A tryptophan on one of the target's strands was the landmark of this site, with a phenylalanine and an arginine close by. The target was a thioesterase domain-containing protein from Alphaproteobacteria, possibly just one domain of it, and the binder was a nanobody of 123 residues. Nothing here was made or tested at the bench; all structures and effects on binding are computed predictions.

Target sequence: MPYSDEGFIGLVGPFWQRPDGDSFRYAFMAEDKHHNRRGVVQGGMLMTFADRSLGMTCWYANGRQPQATVQLDVHFVDAVQIGEFVQAKCRVVRRTRSLVFMAADLVVGTRVVATAQGVWKTVKPKA

Starting nanobody: QVQLVESGGGLVQAGGSLRLSCTASGRTFDDFVVAWFRQAPGKERDRVSAIVGEGGMTWYHDSVKGRFTISRDNAKNTVYLQMNSLKPEDTAVYYCAAEDITAEVGEDDTYYWGQGTQVTVSS

Here is the predicted structure of the unmutated complex.
């Protein structure tokens, strides 16, 4: 199902989501607004999508606690053409007391177009 | 193990209309992104339009925006491409393709293709 937020995600979205167990799978349709000068999807759009998808996956896996992105690393493996449907296949690598290590493949079908990994920090609620 | 059958192609005068259909057997389109491609002789196969089965997001190539409309009827497991204001440059074999969004990384081909249907637009 499509969804979007206001602000930056609303500008680059909408994003698509489907329930998947206790969490969601995330995707977006590559549109003309996402292209670079060569006519393929901008790397920055893939980074934004990875950060959003991993962050949301982390949030659901970590009790919906406030959190912040500490690190995100993305390798661009293959070009994404406009009109392709890009999915994020996210997983939790490890949870510690205050950190969550995350990884994802970004795919079009079974074709890996990017890989991502990152670290999210659990933010303590204020007293 | 999805089979796709296109229909609705034919010969039409410039300015005319055709509606292509793509009907799937085996699985519902909810698990797929369905796209129409076209290939003219001596040309590469081009993506024309796409629809996400669940949620109904659509995409159109600039060359067809405002003239073509993609839609779906999930009860009939069918995707349509309504082609209006046809031009001779729309002449091509049109293919329906379905991309399985439930497939896992490392699985075999997730694309299923129809046989194609000829659209010829005479001037």
């Amino acid at each position: 199902m499509p969804y979007s937020d206001e602000g930056f995600i609303g500008l680059v979205g909408p994003f698509w989501q489907r329930p998947d167990g206790d969490s969601f799978r995330y995707a977006f349709m590559a549109e003309d607004k996402h292209h670079n000068r060569r006519g393929v999807v901008q790397g920055g759009m893939l980074m934004t999508f990875a950060d959003r998808s991993l962050g949301m996956t982390c949030w659901y896996a970590n009790g919906r606690q406030p959190q912040a992105t500490v690190q995100l690393d993305v390798h661009f493996v293959d070009a994404v053409q406009i009109g392709e449907f890009v999915q994020a296949k996210c997983r939790v690598v490890r949870r510690t007391r205050s950190l969550v290590f995350m990884a994802a493949d970004l795919v079009v079908g079974t074709r890996v177009v990017a890989t991502a990994q990152g670290v999210w920090k659990t933010v303590k609620p204020k007293a | 193990q999805v089979q796709l059958v296109e229909s609705g192609g034919g010969l039409v005068q410039a300015g005319g209309s055709l509606r292509l259909s793509c009907t799937a057997s085996g699985r519902t389109f909810d698990d797929f992104v369905v796209a129409w491609f076209r290939q003219a002789p001596g040309k590469e196969r081009d993506r024309v339009s796409a629809i996400v089965g669940e949620g109904g997001m659509t995409w159109y190539h600039d060359s067809v925006k405002g003239r073509f409309t993609i839609s779906r009827d999930n009860a009939k497991n069918t995707v349509y491409l309504q082609m209006n204001s046809l031009k001779p440059e729309d002449t091509a074999v049109y293919y329906c393709a379905a991309e399985d969004i439930t497939a896992e990384v490392g699985e075999d081909d997730t694309y299923y293709w129809g046989q194609g249907t000829q659209v010829t637009v005479s001037s």

Residues are numbered sequentially along each chain, not by an antibody scheme. In the starting model, the binder's CDR2 and CDR3 loops met at the target's Trp16 and Phe85, while acidic residues from CDR1 and CDR2 paired with the target's Arg18. The binder's framework also took part, with Arg47 forming a salt bridge to the target's Glu84, and Lys65 another to the target's Asp32.

## Trial 1: Ala50His

The binder's Ala50, in CDR2, lay just within reach of the target's Met29 and Gly83. With histidine there, the design scored far below the start. No reliable pose emerged, so the new contacts could not be read. A likely explanation was that a space suited to a methyl group could not hold a polar ring.

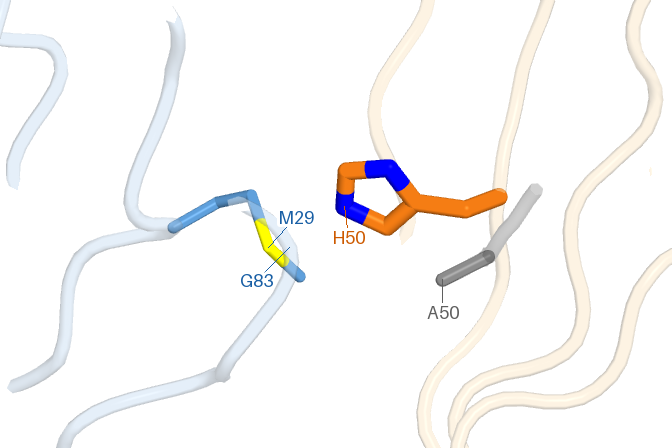
Ala50His near the target's Met29 and Gly83, with the old side chain in gray, the new one in orange and target residues in blue. In every panel, a dashed line is a polar contact in that particular model; only those that persist from model to model count as bonds in the text.

## Trial 2: Asp108Asn

Asp108, in the binder's CDR3, only grazed the target's Thr110. Changing it to asparagine left predicted affinity about level. The amide made the same faint contact, and elsewhere the binder's Glu54 settled against the target's Arg18. The negative charge at 108 seemed dispensable, but with nothing gained in rank, the mutation was not kept.

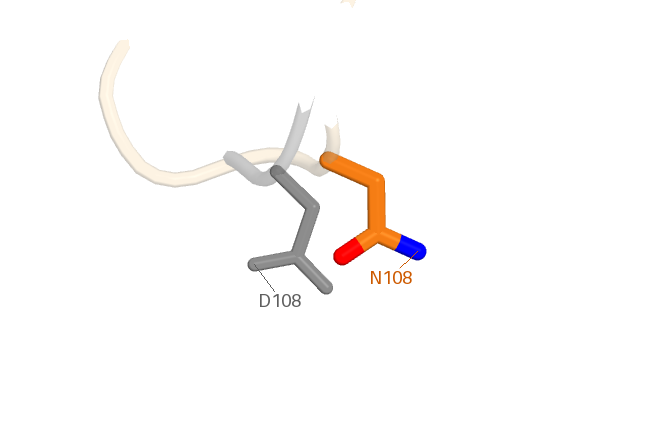
Asp108Asn, with no target residue close enough to be drawn.

## Trial 3: Asp108Glu and Thr110Tyr

Both mutations fell in CDR3, where the binder's Asp108 brushed the target's Thr110 and the binder's own Thr110 rested against that same residue. The pair was inferior to the start by the score. Tyr110 covered the target's Gly109 as well as Thr110, but Glu108 found no lasting partner, and the binder's Glu104 lost its salt bridge to the target's Arg25. The larger side chains may have displaced the loop, though neither could be blamed individually.

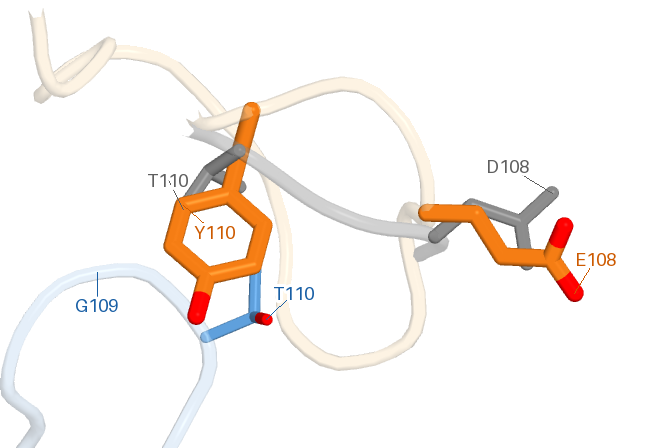
Thr110Tyr and Asp108Glu beside the target's Gly109 and Thr110.

## Trial 4: Glu54Lys and Thr102Val

The binder's Glu54, in CDR2, made a backbone hydrogen bond to the target's Trp16 and a salt bridge to Arg18. Thr102, in CDR3, had only marginal contact with the target's Arg18 and Arg25. Predicted affinity fell when they became lysine and valine.

Val102 was as peripheral as the threonine had been. Lys54 merely skimmed Trp16, and the binder's Asp31 also lost its bridge to Arg18. Placing a positive charge beside that arginine was the more plausible cause, although the two mutations were not separated.

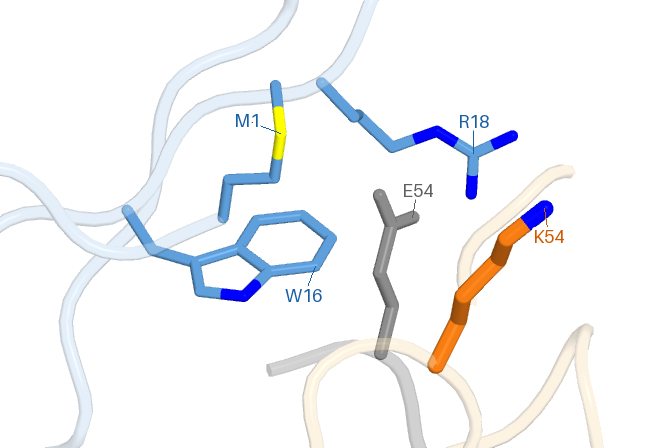
Glu54Lys with the target's Met1, Trp16 and Arg18.

## Trial 5: Thr102Ala

The binder's Thr102, at the fringe of the target's Arg18 and Arg25, was next trimmed to alanine on its own. The design scored about even with the start, which remained the best design so far. Alanine kept the same light contacts. The binder's Val105 gained contact with the target's Lys89, while the bridge from Glu104 to the target's Arg25 disappeared. Evidently the threonine's hydroxyl contributed little, and that bridge could be lost without a net penalty.

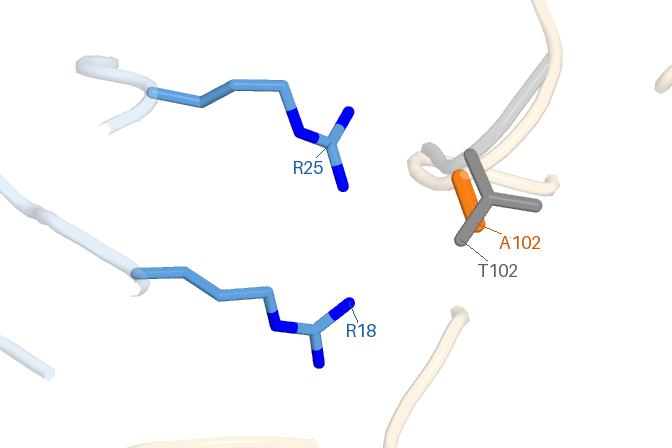
Thr102Ala near the target's Arg18 and Arg25.

## Trial 6: Ile101Phe and Val105His

In CDR3, the binder's Ile101 nestled against the target's Trp16, Phe85 and Gln87 and made a backbone hydrogen bond to Gln87. Val105 leaned on the target's Val112. With phenylalanine and histidine in their places, the design scored below the start.

Phe101 retained the isoleucine's contacts and extended to the target's Arg18, but His105 held no consistent contact, and the binder's Glu104 again parted from the target's Arg25. Losing the nonpolar pairing with Val112 could have accounted for the drop, as could crowding by the new ring at 101.

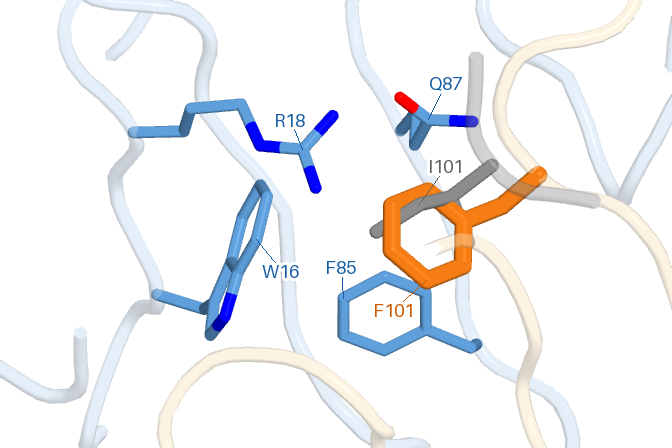
Ile101Phe among the target's Trp16, Arg18, Phe85 and Gln87.

## Trial 7: Asp31Met and Glu104Leu

Two acidic binder residues were exchanged for nonpolar ones. Asp31, in CDR1, had formed a salt bridge with the target's Arg18, and Glu104, in CDR3, with its Arg25. By the score, the result was inferior to the start.

Met31 scarcely reached Arg18, and Leu104 only brushed the target's Arg25 and Lys89. Two charge pairs had thus gone with little packing in return. Since the Arg25 bridge had vanished harmlessly in trial 5, the loss at Arg18 was the stronger suspect, though unproven.

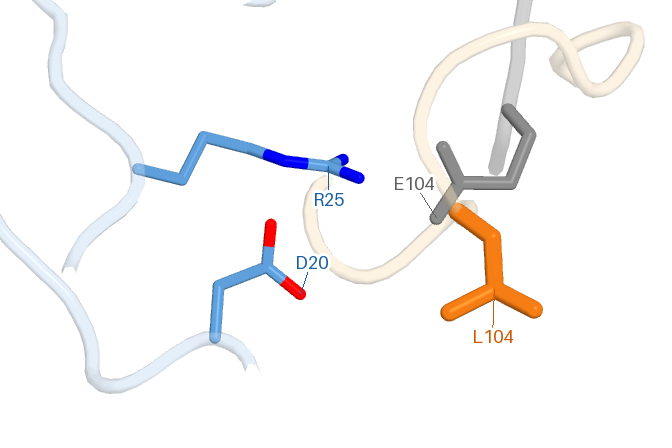
Glu104Leu near the target's Asp20 and Arg25, with the old binder laid onto the new pose.

## Trial 8: Val52Trp

The binder's Val52, in CDR2, sat against both Trp16 and Phe85 of the target. Substituting tryptophan made predicted affinity fall sharply, and the complex could no longer be modelled with confidence. Aromatic neighbors might seem to invite another ring, but the valine probably filled the available space already.

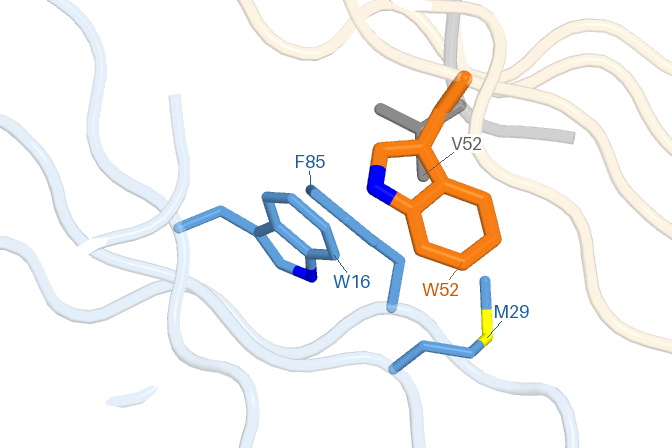
Val52Trp with the target's Trp16, Met29 and Phe85.

## Trial 9: Val33Phe and Gly55Glu

Val33, in the binder's CDR1, pressed on the target's Phe85, while Gly55, in CDR2, lay at the edge of the target's Met1 and Pro2. The double mutant scored far below the start and gave no trustworthy pose. Phenylalanine may have collided with Phe85, or glutamate may have strained a turn that relied on glycine's flexibility. The trial could not distinguish these possibilities.

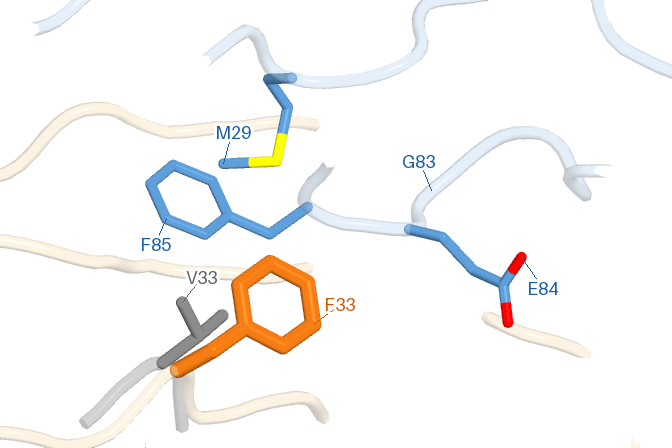
Val33Phe with the target's Met29, Gly83, Glu84 and Phe85.

## Trial 10: Glu99Gln

The binder's Glu99, in CDR3, lay along the target's Val108 and Gly109 and hydrogen-bonded to the backbone of Gly109. With glutamine, predicted affinity rose, and this variant became the best design so far.

Gln99 kept the packing on both residues, but the hydrogen bond was gone, as was the contact between the binder's Thr110 and the target's Thr110. The contacts therefore did not explain the gain. One possibility was that a neutral amide cost less to bury than a carboxylate with no positive partner. All subsequent trials started from designs carrying Gln99.

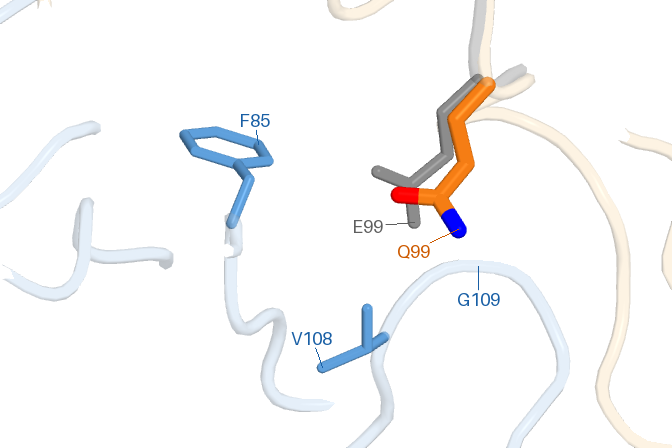
Glu99Gln beside the target's Phe85, Val108 and Gly109.

## Trial 11: Ala103Tyr and Asp108Leu

In the best design so far, the binder's Ala103 made slight contact with the target's Lys89 and Thr110, and Asp108 with that same threonine. Tyrosine and leucine at these CDR3 positions proved far inferior by the score. With no dependable pose to inspect, the cause remained uncertain. The added bulk may have clashed with the target or changed the shape of the loop.

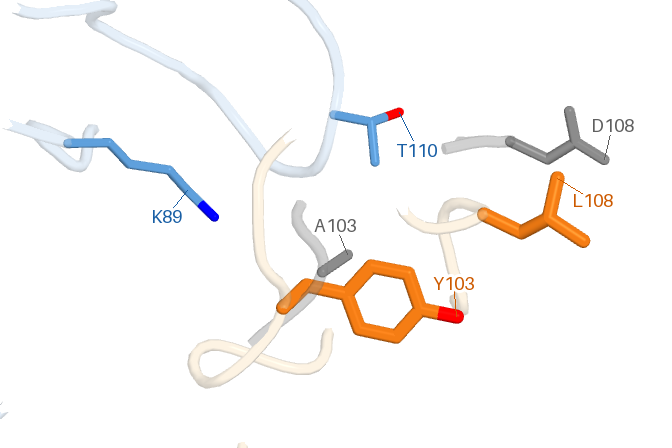
Ala103Tyr and Asp108Leu near the target's Lys89 and Thr110.

## Trial 12: Ala103Val

The binder's Ala103, loosely touching the target's Lys89 and Thr110, was changed to valine alone. Predicted affinity held roughly steady, and the mutation was not carried forward. Val103 fitted against the target's Gly109 and Thr110. There was apparently room for a small branched side chain, but the extra contact brought no net benefit.

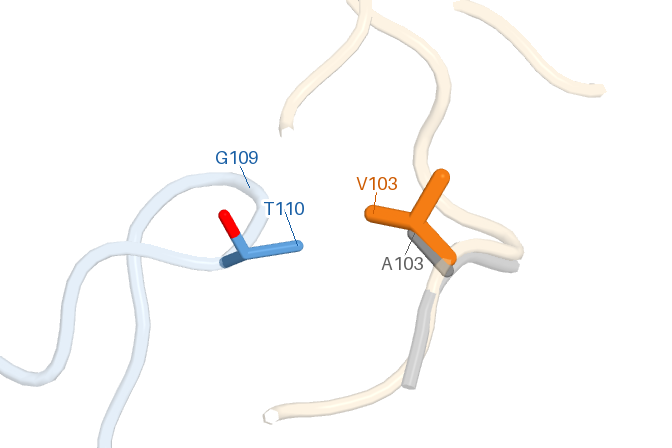
Ala103Val next to the target's Gly109 and Thr110.

## Trial 13: Gly55Arg and Gln99Leu

The binder's Gly55 bordered the target's Met1 and Pro2, and Gln99 rested on the target's Val108 and Gly109. Once they were arginine and leucine, the design scored far below the best design so far.

Leu99 preserved the packing, whereas Arg55 had no stable contact. The binder's Val52 and Glu54 lost, respectively, their packing and backbone hydrogen bond with the target's Trp16, and its Asp30 lost a backbone hydrogen bond to the target's Arg18. Losses clustered in and near CDR2 suggested that Arg55 had disturbed that loop, though leucine may have added to the cost.

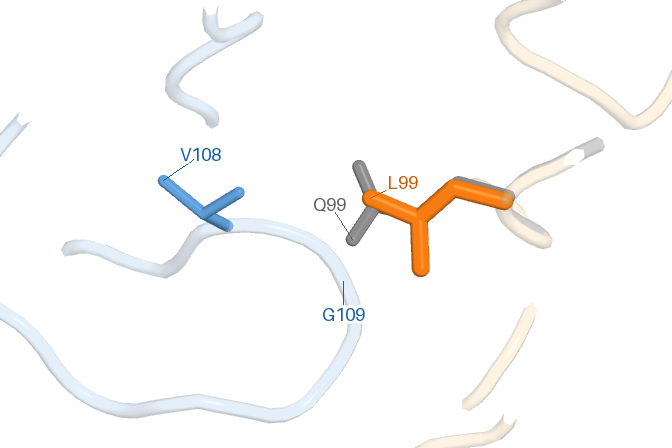
Gln99Leu with the target's Val108 and Gly109.

## Trial 14: Gly55Arg and Asp108Asn

Here Gly55Arg was combined with Asp108Asn, replacing binder residues that lightly touched the target's first two residues and its Thr110, respectively. Predicted affinity fell. Neither new side chain engaged the target steadily. The binder's Glu54 lost both its backbone hydrogen bond to the target's Trp16 and its bridge to Arg18, and the binder's Met57 came away from the target's Pro2.

Asp108Asn had been neutral in the starting design, so Arg55 was the likelier cause. Both trials containing it loosened CDR2 from Trp16, consistent with a loop that favored glycine there.

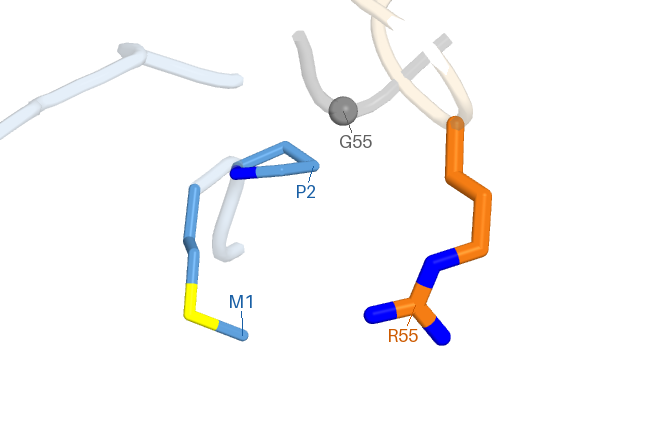
Gly55Arg near the target's Met1 and Pro2.

## Trial 15: Val52Gln and Asp109Pro

The binder's Val52 contacted the target's Trp16 and Phe85. Asp109, in CDR3, lay against the target's Thr110 and made a backbone hydrogen bond to it. With glutamine and proline, the design was far inferior by the score.

Gln52 still met both rings, and the binder's Gln99 gained a hydrogen bond to the backbone of Phe85, but Pro109 only grazed the target's Thr110. A polar amide probably suited the aromatic patch poorly, and proline, which lacks a backbone NH, may have disrupted the pairing with the threonine. Their shares of the loss were unknown.

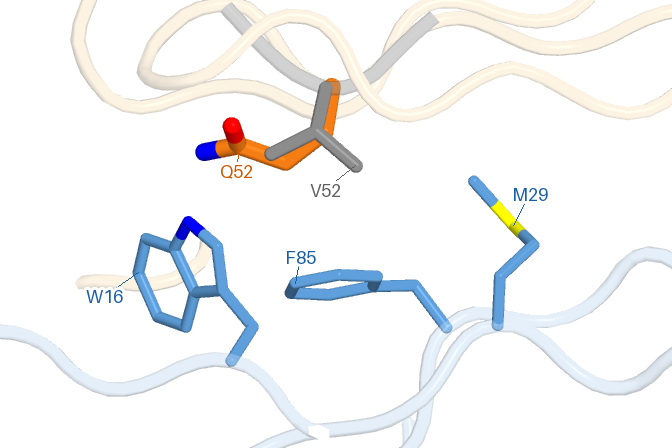
Val52Gln with the target's Trp16, Met29 and Phe85.

## Trial 16: Glu54Asp and Asp108Pro

The binder's Glu54 made a backbone hydrogen bond to the target's Trp16, and both touched Arg18 and formed a salt bridge with it. Asp108 sat at the margin of the target's Thr110. The variant with aspartate and proline scored above the best design so far and replaced it, so both mutations were kept.

Asp54 retained all of the glutamate's interactions and added packing on Trp16. Pro108 stayed peripheral, and the binder's Lys65 regained the bridge to the target's Asp32 seen at the start. The shorter acid may have let CDR2 sit closer, while proline may have stiffened CDR3 in a useful shape. Neither was tried alone, so the credit belonged to the pair.

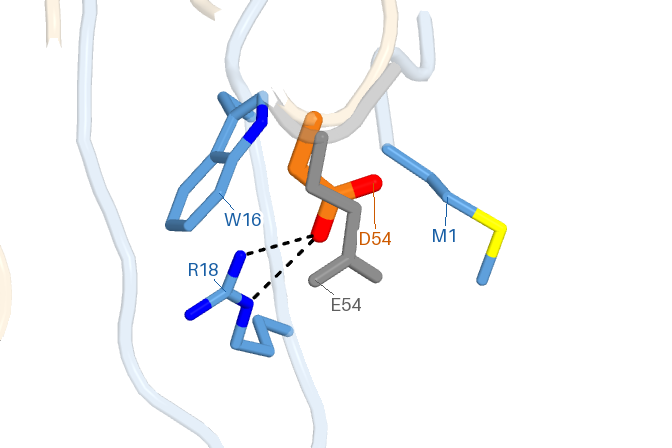
Glu54Asp with the target's Met1, Trp16 and Arg18.

## Trial 17: Ile101Trp

The binder's Ile101 now rested on the target's Trp16 and Phe85, with backbone hydrogen bonds to Arg25 and Gln87. Predicted affinity fell steeply when it became tryptophan.

Trp101 spread across the target's Trp16, Arg18, Phe85 and Gln87, and the binder's Ala103 gained a backbone hydrogen bond to the target's Lys89. However, the bond from position 101 to Arg25 disappeared, as did the one from the binder's Asp30 to Arg18. The indole probably crowded the site, a reading that also fitted the decline of the Phe101 double mutant.

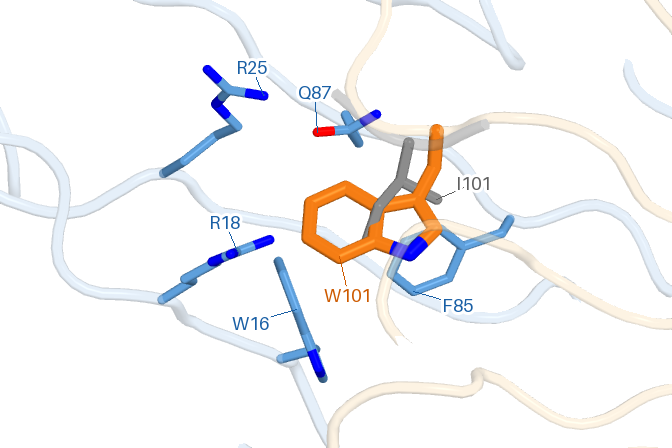
Ile101Trp among the target's Trp16, Arg18, Arg25, Phe85 and Gln87.

## The final design

The best design overall came from trial 16 and carried Glu54Asp, Glu99Gln and Asp108Pro. It scored far above the start, and its interface was predicted with confidence.

Final nanobody: QVQLVESGGGLVQAGGSLRLSCTASGRTFDDFVVAWFRQAPGKERDRVSAIVGDGGMTWYHDSVKGRFTISRDNAKNTVYLQMNSLKPEDTAVYYCAAQDITAEVGEPDTYYWGQGTQVTVSS

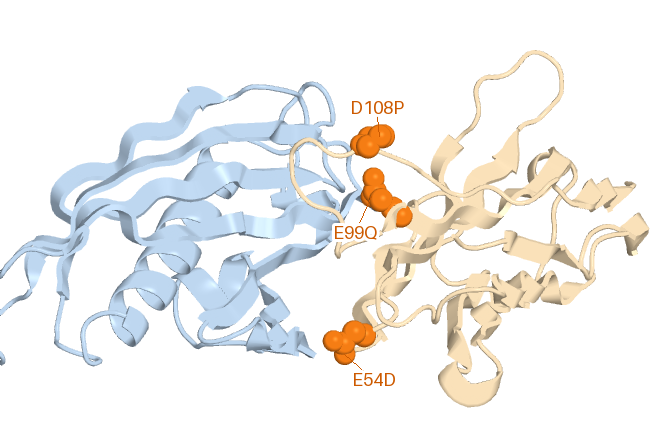
The whole final complex, with the target in pale blue, the binder in pale orange and the side chains that differ from the start as orange spheres.

## What the target wants

The predictions favored compact, nonpolar binder residues around the target's Trp16 and Phe85, namely Val33, Val52 and Ile101, with a small Ala50 nearby. Facing the target's Arg18, they favored acids at binder positions 31 and 54, with aspartate at both in the best design. Against the target's Val108 and Gly109, neutral Gln99 was preferred to glutamate. Glycine appeared to suit position 55, while 102, 103 and 108 tolerated certain modest changes.

The binder's Met57 and Trp59 covered the area around the target's Met29, and framework Arg47 and Lys65 supplied salt bridges, but these were never varied. In CDR3, Val105 met the target's Val112, and Glu107 and Asp109 made backbone hydrogen bonds to the target's Thr110.

The predictions argued against rings at binder positions 33, 50, 52 and 101, positive charge at 54 or 55, and proline at 109, although several of these were seen only in double mutants. Broader contact alone was no guide, and the modelled gains came with changes that added almost no bulk.